Target, an AIM24 family protein from Actinomycetes: MDLNLRGQSVTRVCFDATLTFLTSEDYEVRVETDASIQVPGGDLVLFGPESPGAAAVQLVSLVHDAVASAEVGSAGDLLISFESGAELAVAPNSDYEAWGLVGPSGSRVVCMPGGEIARWSEQ

Starting nanobody: EVQLVESGGGLVQPGGSLTLSCAASGFTFSDYVMAWYRQAPGKKRELVAYIWTSDGTHYMKSVKGRFTISRDNAKNSVYLQMNSLRAEDTAVYYCAALSVKLEPPYWGQGTLVTVSS

In silico complex, binder last:
């Protein structure tokens, strides 16, 4: 499943109870479970939604980077590739929603517990 | 005592297939992301593939479509099915257990894969 975010830039990275990205087209990507980040030439870094830990520097580096692709795997896992060559991957979660996408018009895509994808259109 | 023991390496012809196995003990296997790394002579160790505790998978570009990672939590094992092998896949392959909890990874000792005519 393609989330159609290609060409949008990351404009904000927010660390609070979860990790959130905002894009240049006003999309919001929420990361609510375990994830990984790897920048070109760097090591893979794992992190949980409660703390970026060692991933903070790599995640901050995504600001101004452009999305090359944003795809959902058959398990409900999210893979976002960036023009820099960086990759962000989000695991599905059996107990909780793993990630979500909210569009500027209120559309939503949510990775449900167990990896099934739920979609809502703008009202 | 944590142990990761790789097996299944060997000599194989280009285009051939090989399955690597990694048997884990000394930790709660189902809580860890399991990964395969490789290191060719004179090169830095690179990530090959990993599998989340929830069975989601991720592959580096050079192996996507040719390699498949899987895990069996009942056997405390992770596997790497390698198909369509190329000379550039020649390396020592390492099993690793990774945590999101700021713990150092656990590493195996490696198993050699040689792809040659």
């Amino acid at each position: 499943m393609d989330l159609n975010l290609r060409g949008q830039s990351v404009t904000r990275v927010c660390f609070d109870a979860t990790l959130t990205f905002l894009t240049s087209e006003d999309y919001e990507v929420r990361v609510e479970t375990d994830a990984s980040i790897q920048v070109p030439g760097g090591d893979l870094v794992l992190f949980g939604p409660e703390s970026p830990g060692a991933a903070a520097v790599q995640l901050v580096s995504l600001v101004h980077d452009a999305v090359a692709s944003a795809e959902v795997g058959s398990a409900g896992d999210l893979l976002i590739s960036f023009e820099s060559g960086a990759e962000l991957a989000v695991a599905p979660n059996s107990d909780y929603e793993a990630w979500g996408l909210v569009g500027p018009s209120g559309s939503r895509v949510v990775c449900m517990p167990g990896g099934e994808i739920a979609r809502w259109s703008e009202q | 005592e944590v142990q990761l023991v790789e097996s299944g390496g060997g000599l194989v012809q280009p285009g051939g297939s090989l399955t690597l196995s990694c048997a884990a003990s000394g930790f709660t296997f189902s809580d860890y992301v399991m990964a395969w790394y490789r290191q060719a002579p004179g090169k830095k160790r690179e990530l090959v593939a990993y599998i989340w505790t929830s069975d989601g998978t991720h592959y580096m570009k050079s192996v996507k479509g040719r390699f498949t990672i899987s895990r069996d939590n009942a056997k405390n094992s992770v596997y790497l099915q390698m198909n369509s092998l190329r000379a550039e896949d020649t390396a020592v392959y390492y099993c690793a257990a990774l945590s999101v909890k700021l713990e150092p990874p656990y590493w195996g000792q490696g198993t050699l894969v040689t792809v040659s005519s």

The site spans target strands carrying Ala35, Ser36, Leu46, Phe47, Asp77, Leu79 and Ala89, and loops carrying Asp34, Asp43, Leu44, Ala91 and Pro92. All structures and outcomes here are computed predictions, untested by experiment.

Each variant is compared with the template, the best design so far. Changed residues belong to the binder and their contact partners to the target. Numbering is sequential along each chain.

Q: Leu98 in CDR3 rests against target Leu46. Will the target be bound less tightly after Leu98His?

A: No, more tightly, as predicted, and this becomes the template. His98 reaches both Leu44 and Leu46. Binder Ser54 loses Pro92, but framework Tyr37 meets Asp43 and hydrogen-bonds to the Leu44 backbone, while binder Arg45 forms a salt bridge with Asp43. The flat ring may fit better against the leucines.

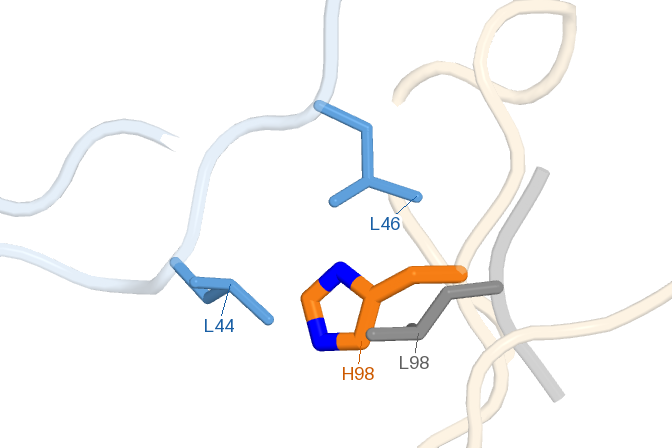
Leu98His, with the old side chain gray, the new one orange, and target Leu44 and Leu46 blue. The close-ups each come from a single predicted structure, whose polar contacts are dashed; only those that persist from model to model count as bonds in the text.

Q: Val33 in CDR1 touches target Leu46, while Leu102 and Glu103 in CDR3 lack steady partners. Do Val33Asn, Leu102Gln and Glu103Pro make a better binder?

A: No, a far worse one is predicted. The binder docks differently, with Asn33 grazing Asp34. Lost hydrophobic contact or a stiffened CDR3 could be responsible.

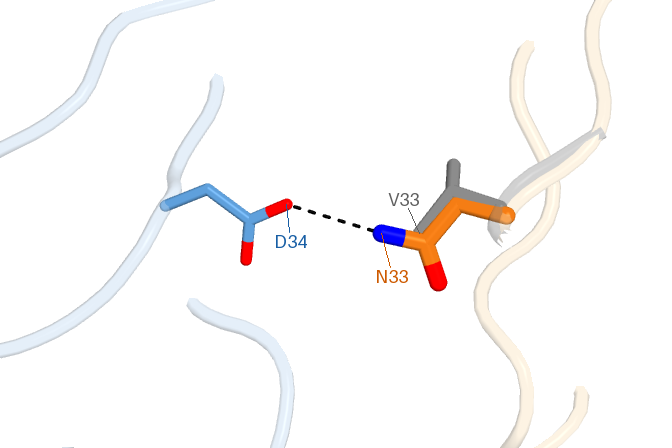
Val33Asn near target Asp34, with the old binder laid onto the new pose.

Q: Trp52 in CDR2 covers target Asp34, Ala35, Ser36, Leu46, Ala89 and Ala91. What is the predicted effect of Trp52Ser on binding?

A: Negative, strongly so. The binder can no longer be placed reliably. Serine is probably too small to cover this alanine-rich surface.

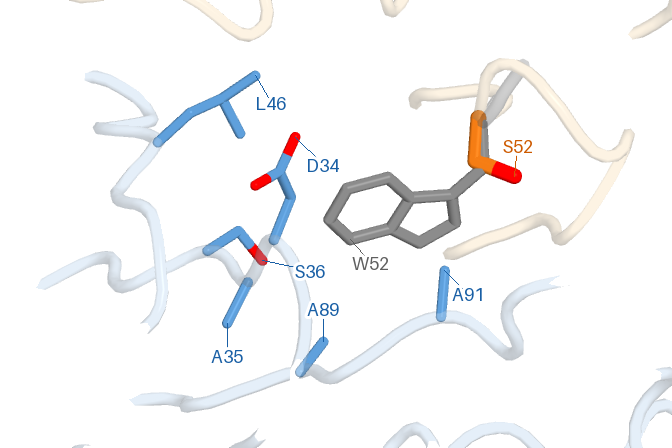
Trp52Ser laid onto the template's pose, near target Asp34, Ser36 and Ala91.

Q: In CDR3, His98 contacts target Leu44 and Leu46, and Val100 contacts Asp34, Leu46 and Phe47. Is His98Leu with Val100Asp an improvement over the template?

A: No, a predicted step backward. Leu98 only brushes its partners, Asp100 keeps just Leu46, and binder Tyr37 and Arg45 lose their contacts. A carboxylate near target Asp34 may add to the cost of undoing His98.

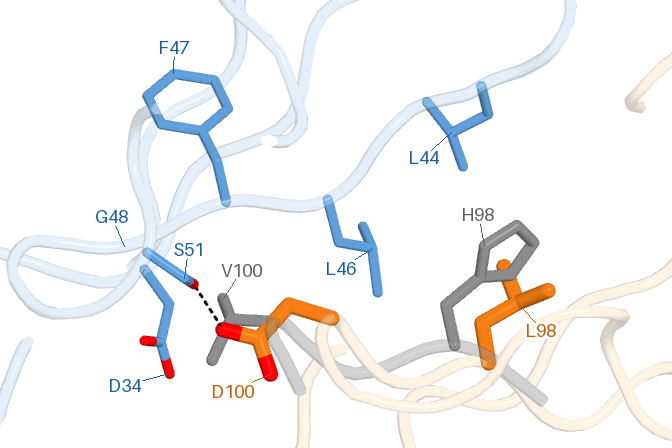
Val100Asp and His98Leu with target Asp34, Leu44, Leu46 and Phe47.

Q: His58 in CDR2 lies against target Leu79, and Ser99 in CDR3 grazes Leu46. Will binding be looser after His58Arg and Ser99Pro?

A: Yes, looser in the prediction. The binder shifts, with Arg58 on Ala89 and Pro99 brushing Asp34. Binder Trp52 loses Ala89, and Val100 loses Leu46 and Phe47. Either change might cause this loss of packing.

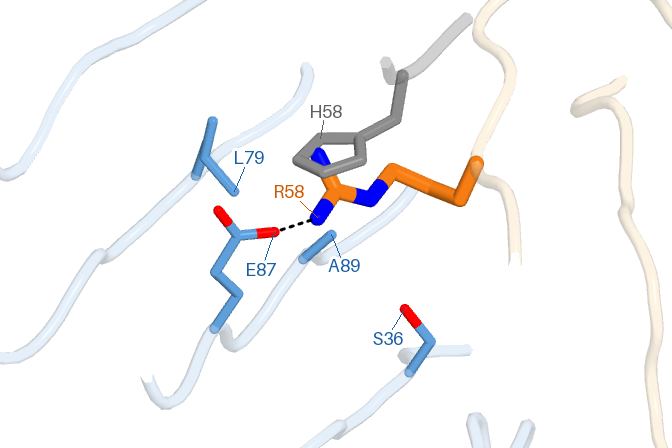
His58Arg with target Ser36, Leu79, Glu87 and Ala89.

Q: Trp52 covers the patch around target Ala35, and Val100 meets Asp34, Leu46 and Phe47. Do Trp52Asp and Val100Gln make a better binder?

A: No, a much worse one, as modelled. In a different pose, Gln100 hydrogen-bonds to Gln38 and Asp52 sits near the like-charged Asp43. Polar groups probably cannot replace the hydrophobic packing.

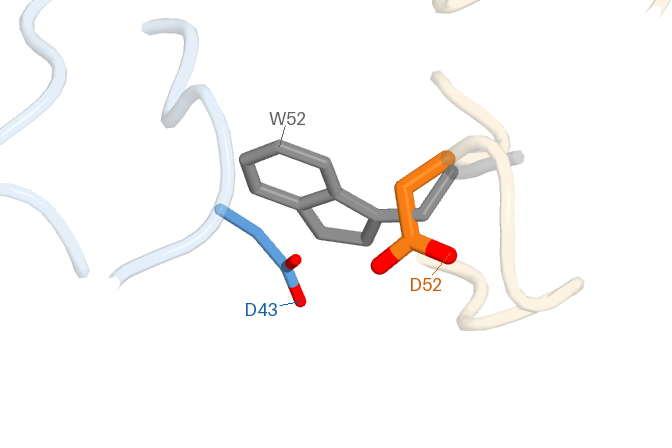
Trp52Asp near target Asp43, with the old binder laid onto the new pose.

Q: Thr57 in CDR2 has no lasting target contact. What is the expected effect of Thr57Arg on binding?

A: Neutral, so the template stays. Arg57 also finds no partner, which may explain the tolerance. Binder Lys44 gains a hydrogen bond to the target's Gly41 backbone, while Trp52 loses Ala89.

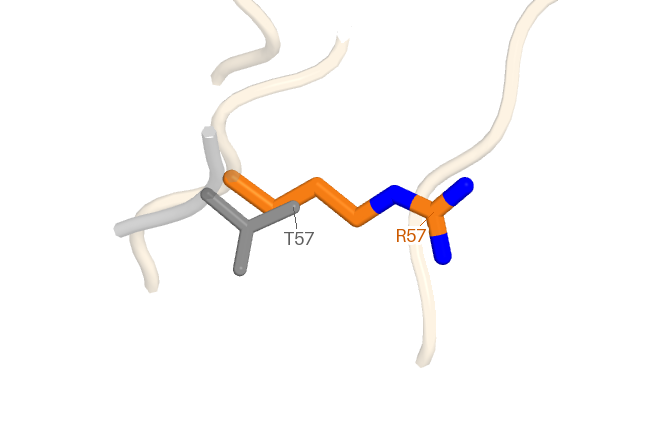
Thr57Arg, with no target residue close enough to draw.

Q: His58 touches target Leu79, and Pro104 in CDR3 has no steady partner. Does His58Asn with Pro104Glu improve on the template?

A: Yes, a predicted improvement, and both are carried forward. Asn58 only skims Leu79 and Ala89, and Glu104 stays unengaged. The contacts do not explain the gain.

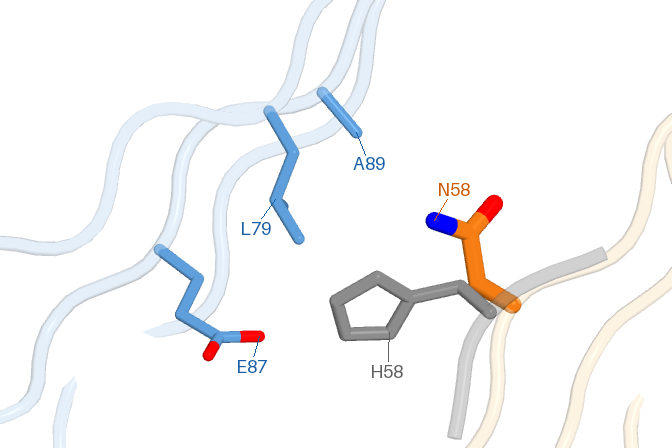
His58Asn with target Leu79, Glu87 and Ala89.

Q: Tyr50 in CDR2 lies against target Ser36 and Leu44, hydrogen-bonding to the serine. Will the target be held less tightly after Tyr50Leu?

A: Yes, far less tightly, as computed. The binder shifts, putting Leu50 on Leu46 and Asn58 on Leu44, while binder Val33 and Tyr37 lose contacts. A branched side chain seems a poor substitute for the flat ring.

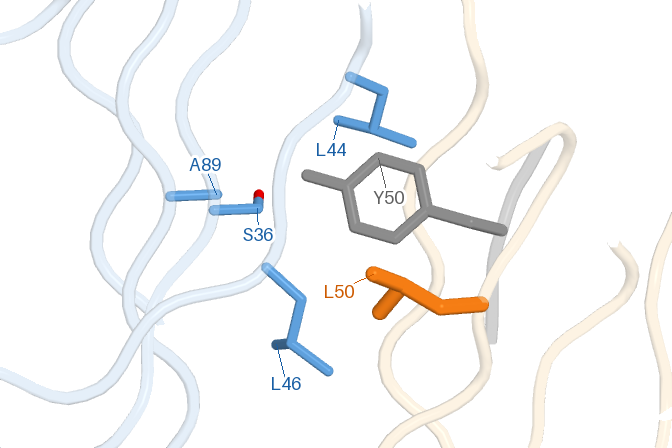
Tyr50Leu with target Ser36, Leu44, Leu46 and Ala89.

Q: Trp52 covers the target's alanine patch, Ser99 grazes Leu46, and Val100 meets Asp34, Leu46 and Phe47. Do Trp52Leu, Ser99Thr and Val100Ile make a better binder?

A: No, a far worse one is predicted, with no dependable docking arrangement. Losing the tryptophan is the likeliest cause, given Trp52Ser, though the changes are not separated.

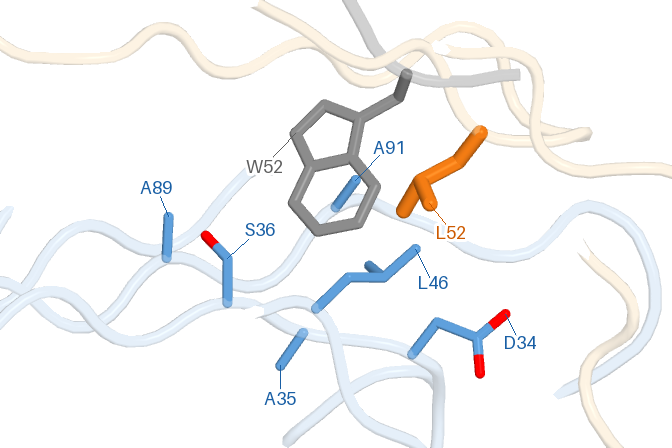
Trp52Leu with target Asp34, Ala35, Ser36 and Ala91.

Q: Tyr50 engages target Ser36 and Leu44. How is Tyr50Ser predicted to affect binding?

A: Negatively, by a wide margin. Ser50 scarcely reaches Leu44. A hydroxyl without the ring apparently cannot span the gap to Ser36.

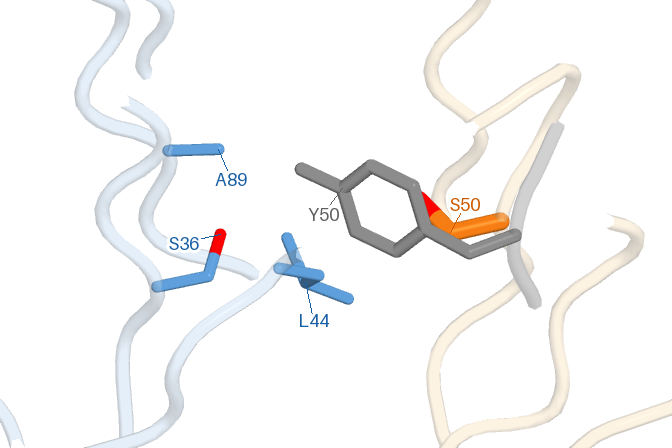
Tyr50Ser with target Ser36, Leu44 and Ala89.

Q: Gly56 in CDR2 and Leu102 lack steady partners, while His98 touches target Leu44 and Leu46. Are Gly56Val, His98Leu and Leu102Gln together an improvement?

A: Yes, a predicted improvement, and all three enter the template. Val56 meets Asp77, Ala91 and Pro92, Leu98 keeps both leucines, and Gln102 stays free, though Trp52 loses Ala89. Valine's added surface plausibly helps, but no variant isolates it.

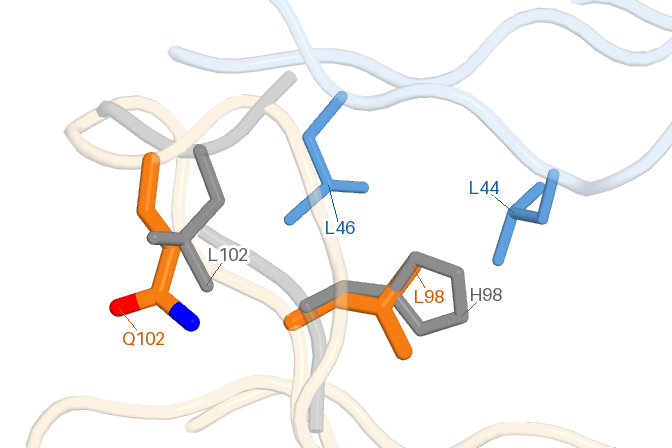
His98Leu and Leu102Gln with target Leu44 and Leu46.

Q: Tyr50 contacts target Ser36 and Leu44, and Trp52 now covers Asp34, Ala35, Ser36 and Ala91. Will Tyr50Phe with Trp52Met loosen binding?

A: Yes, greatly, in the prediction. Phe50 keeps only Leu44 and Met52 only Ala91. Flexible methionine probably cannot reproduce the broad indole face, although both changes could contribute.

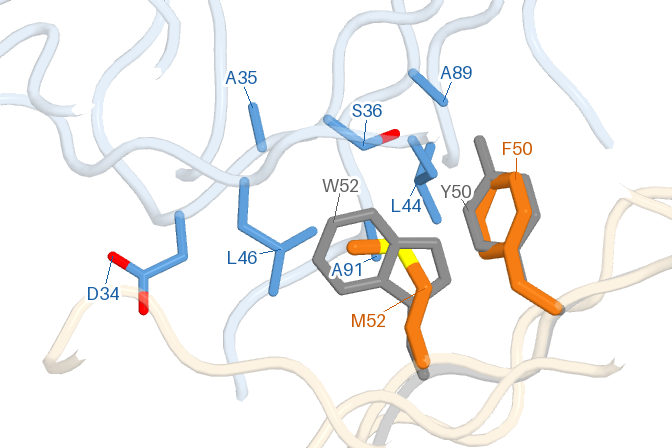
Trp52Met and Tyr50Phe with target Ser36, Leu44 and Ala91.

Q: Asn58 skims target Leu79 and Ala89, and Glu103 brushes Ala54. Do Asn58Arg and Glu103Pro make a better binder?

A: No, a worse one, as modelled. Arg58 forms a salt bridge with Asp77 and rests on Leu79, while Pro103 has no stable contact. These contacts leave the loss unexplained.

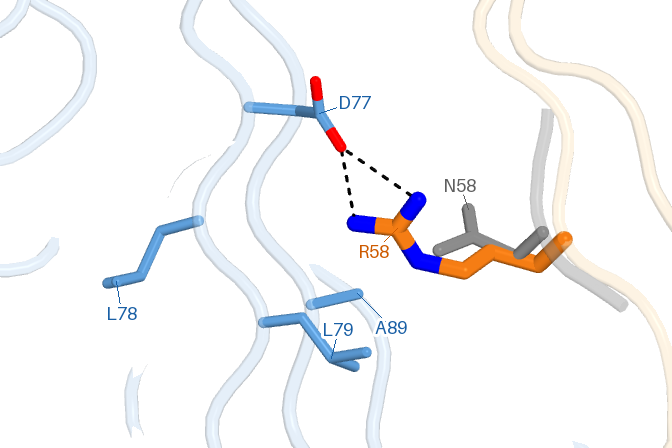
Asn58Arg with target Asp77, Leu78, Leu79 and Ala89.

Q: Trp52 still covers target Asp34, Ala35, Ser36 and Ala91. What is the computed effect of Trp52Ser on this template's binding?

A: Negative, and large. Ser52 hardly reaches Ala91, and binder Tyr50 loses its packing against Ser36. The tryptophan may also help seat its neighbour.

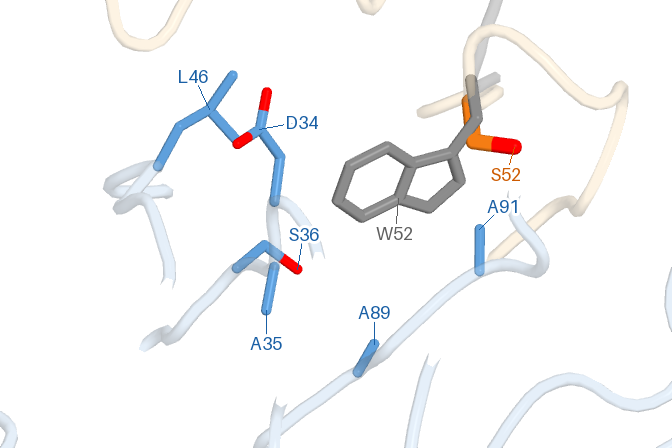
Trp52Ser with target Asp34, Ala35, Ser36 and Ala91.

Q: Tyr50 touches target Leu44 and hydrogen-bonds to Ser36. Is Tyr50Phe alone an improvement?

A: No, it is predicted to be on par, and Tyr50 stays. Phe50 loses the hydrogen bond but lies against both residues, so the ring seems to be what matters. This points to Trp52Met as the main problem in the earlier pair.

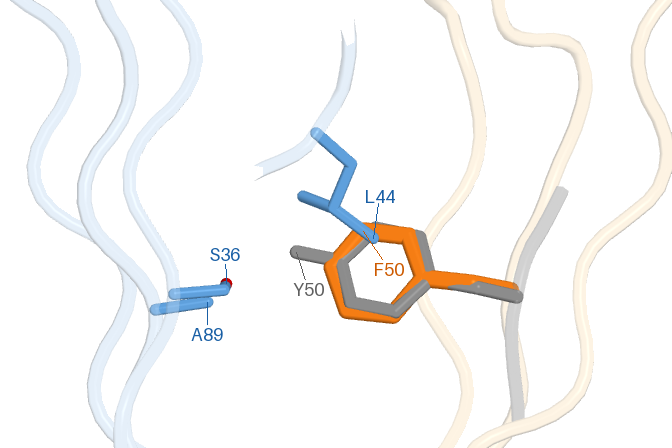
Tyr50Phe with target Ser36, Leu44 and Ala89.

Q: Asn58 lightly touches target Leu79 and Ala89. Will the target be bound less tightly after Asn58Arg alone?

A: Yes, less tightly, as modelled, although Arg58 pairs with Asp77 and presses on Leu79 and Ala89. Perhaps desolvating and immobilising a long, charged side chain costs more than those contacts return.

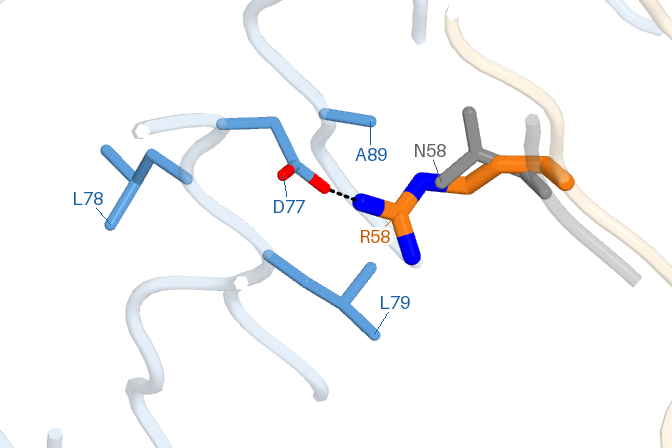
Asn58Arg beside target Asp77, Leu79 and Ala89.

Q: Val100 sits against target Asp34, Leu46 and Phe47. Does Val100His make a better binder?

A: No, a worse one is expected. His100 keeps those partners, adds Gly48 and hydrogen-bonds to Asp34, but binder Tyr37 loses Asp43. This spot may prefer a compact, nonpolar side chain.

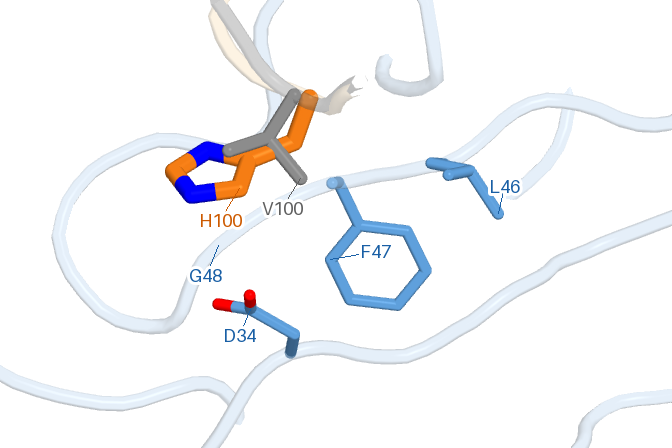
Val100His with target Asp34, Leu46, Phe47 and Gly48.

Q: Leu98 contacts target Leu44 and Leu46. What is the predicted effect of Leu98His on binding here?

A: Positive, and the change is kept. His98 touches the same leucines, and binder Trp52 regains Ala89. Histidine may again help the surrounding interface settle.

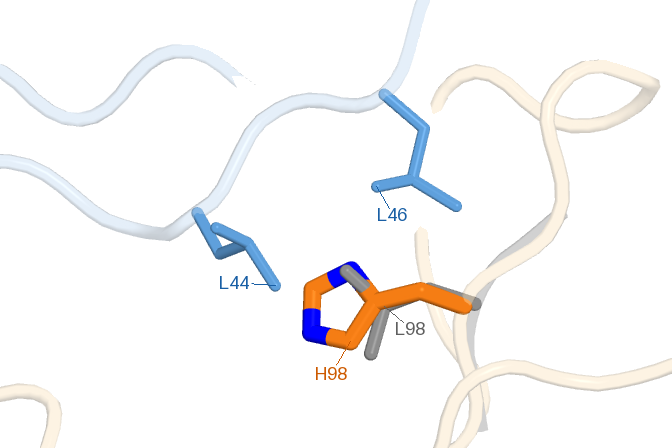
Leu98His with target Leu44 and Leu46.

This last variant is the best overall and is predicted to bind far better than the start. It carries Gly56Val, His58Asn, Leu98His, Leu102Gln and Pro104Glu.

Its sequence: EVQLVESGGGLVQPGGSLTLSCAASGFTFSDYVMAWYRQAPGKKRELVAYIWTSDVTNYMKSVKGRFTISRDNAKNSVYLQMNSLRAEDTAVYYCAAHSVKQEEPYWGQGTLVTVSS

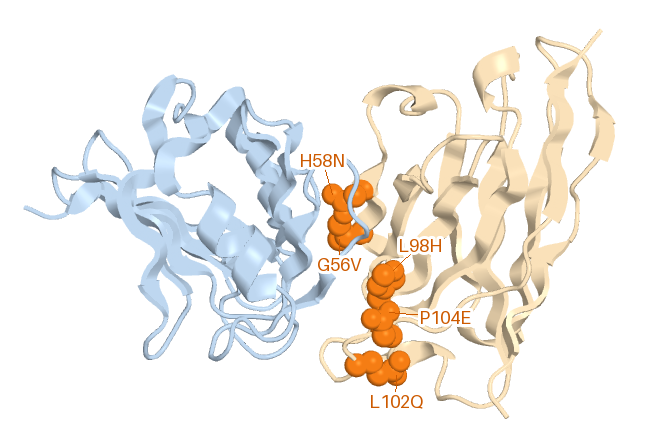
The final complex, with the target pale blue, the binder pale orange, and side chains that differ from the start as orange spheres.

The predictions favor two aromatic residues in CDR2: tryptophan at 52 over target Asp34, Ala35, Ser36, Ala89 and Ala91, and tyrosine or phenylalanine at 50 against target Ser36 and Leu44. In CDR3 they favor histidine at 98 on target Leu44 and Leu46, and compact valine at 100 beside target Phe47. Binder Val33, Tyr37, Arg45 and Leu47 support this core, and valine at 56 may usefully extend it toward target Asp77.

They disfavor smaller, nonaromatic side chains at binder positions 50 and 52, arginine at 58, and probably polar residues at 100. On this surface, an added salt bridge or hydrogen bond does not ensure tighter predicted binding, and preserving the fit of the rings comes first.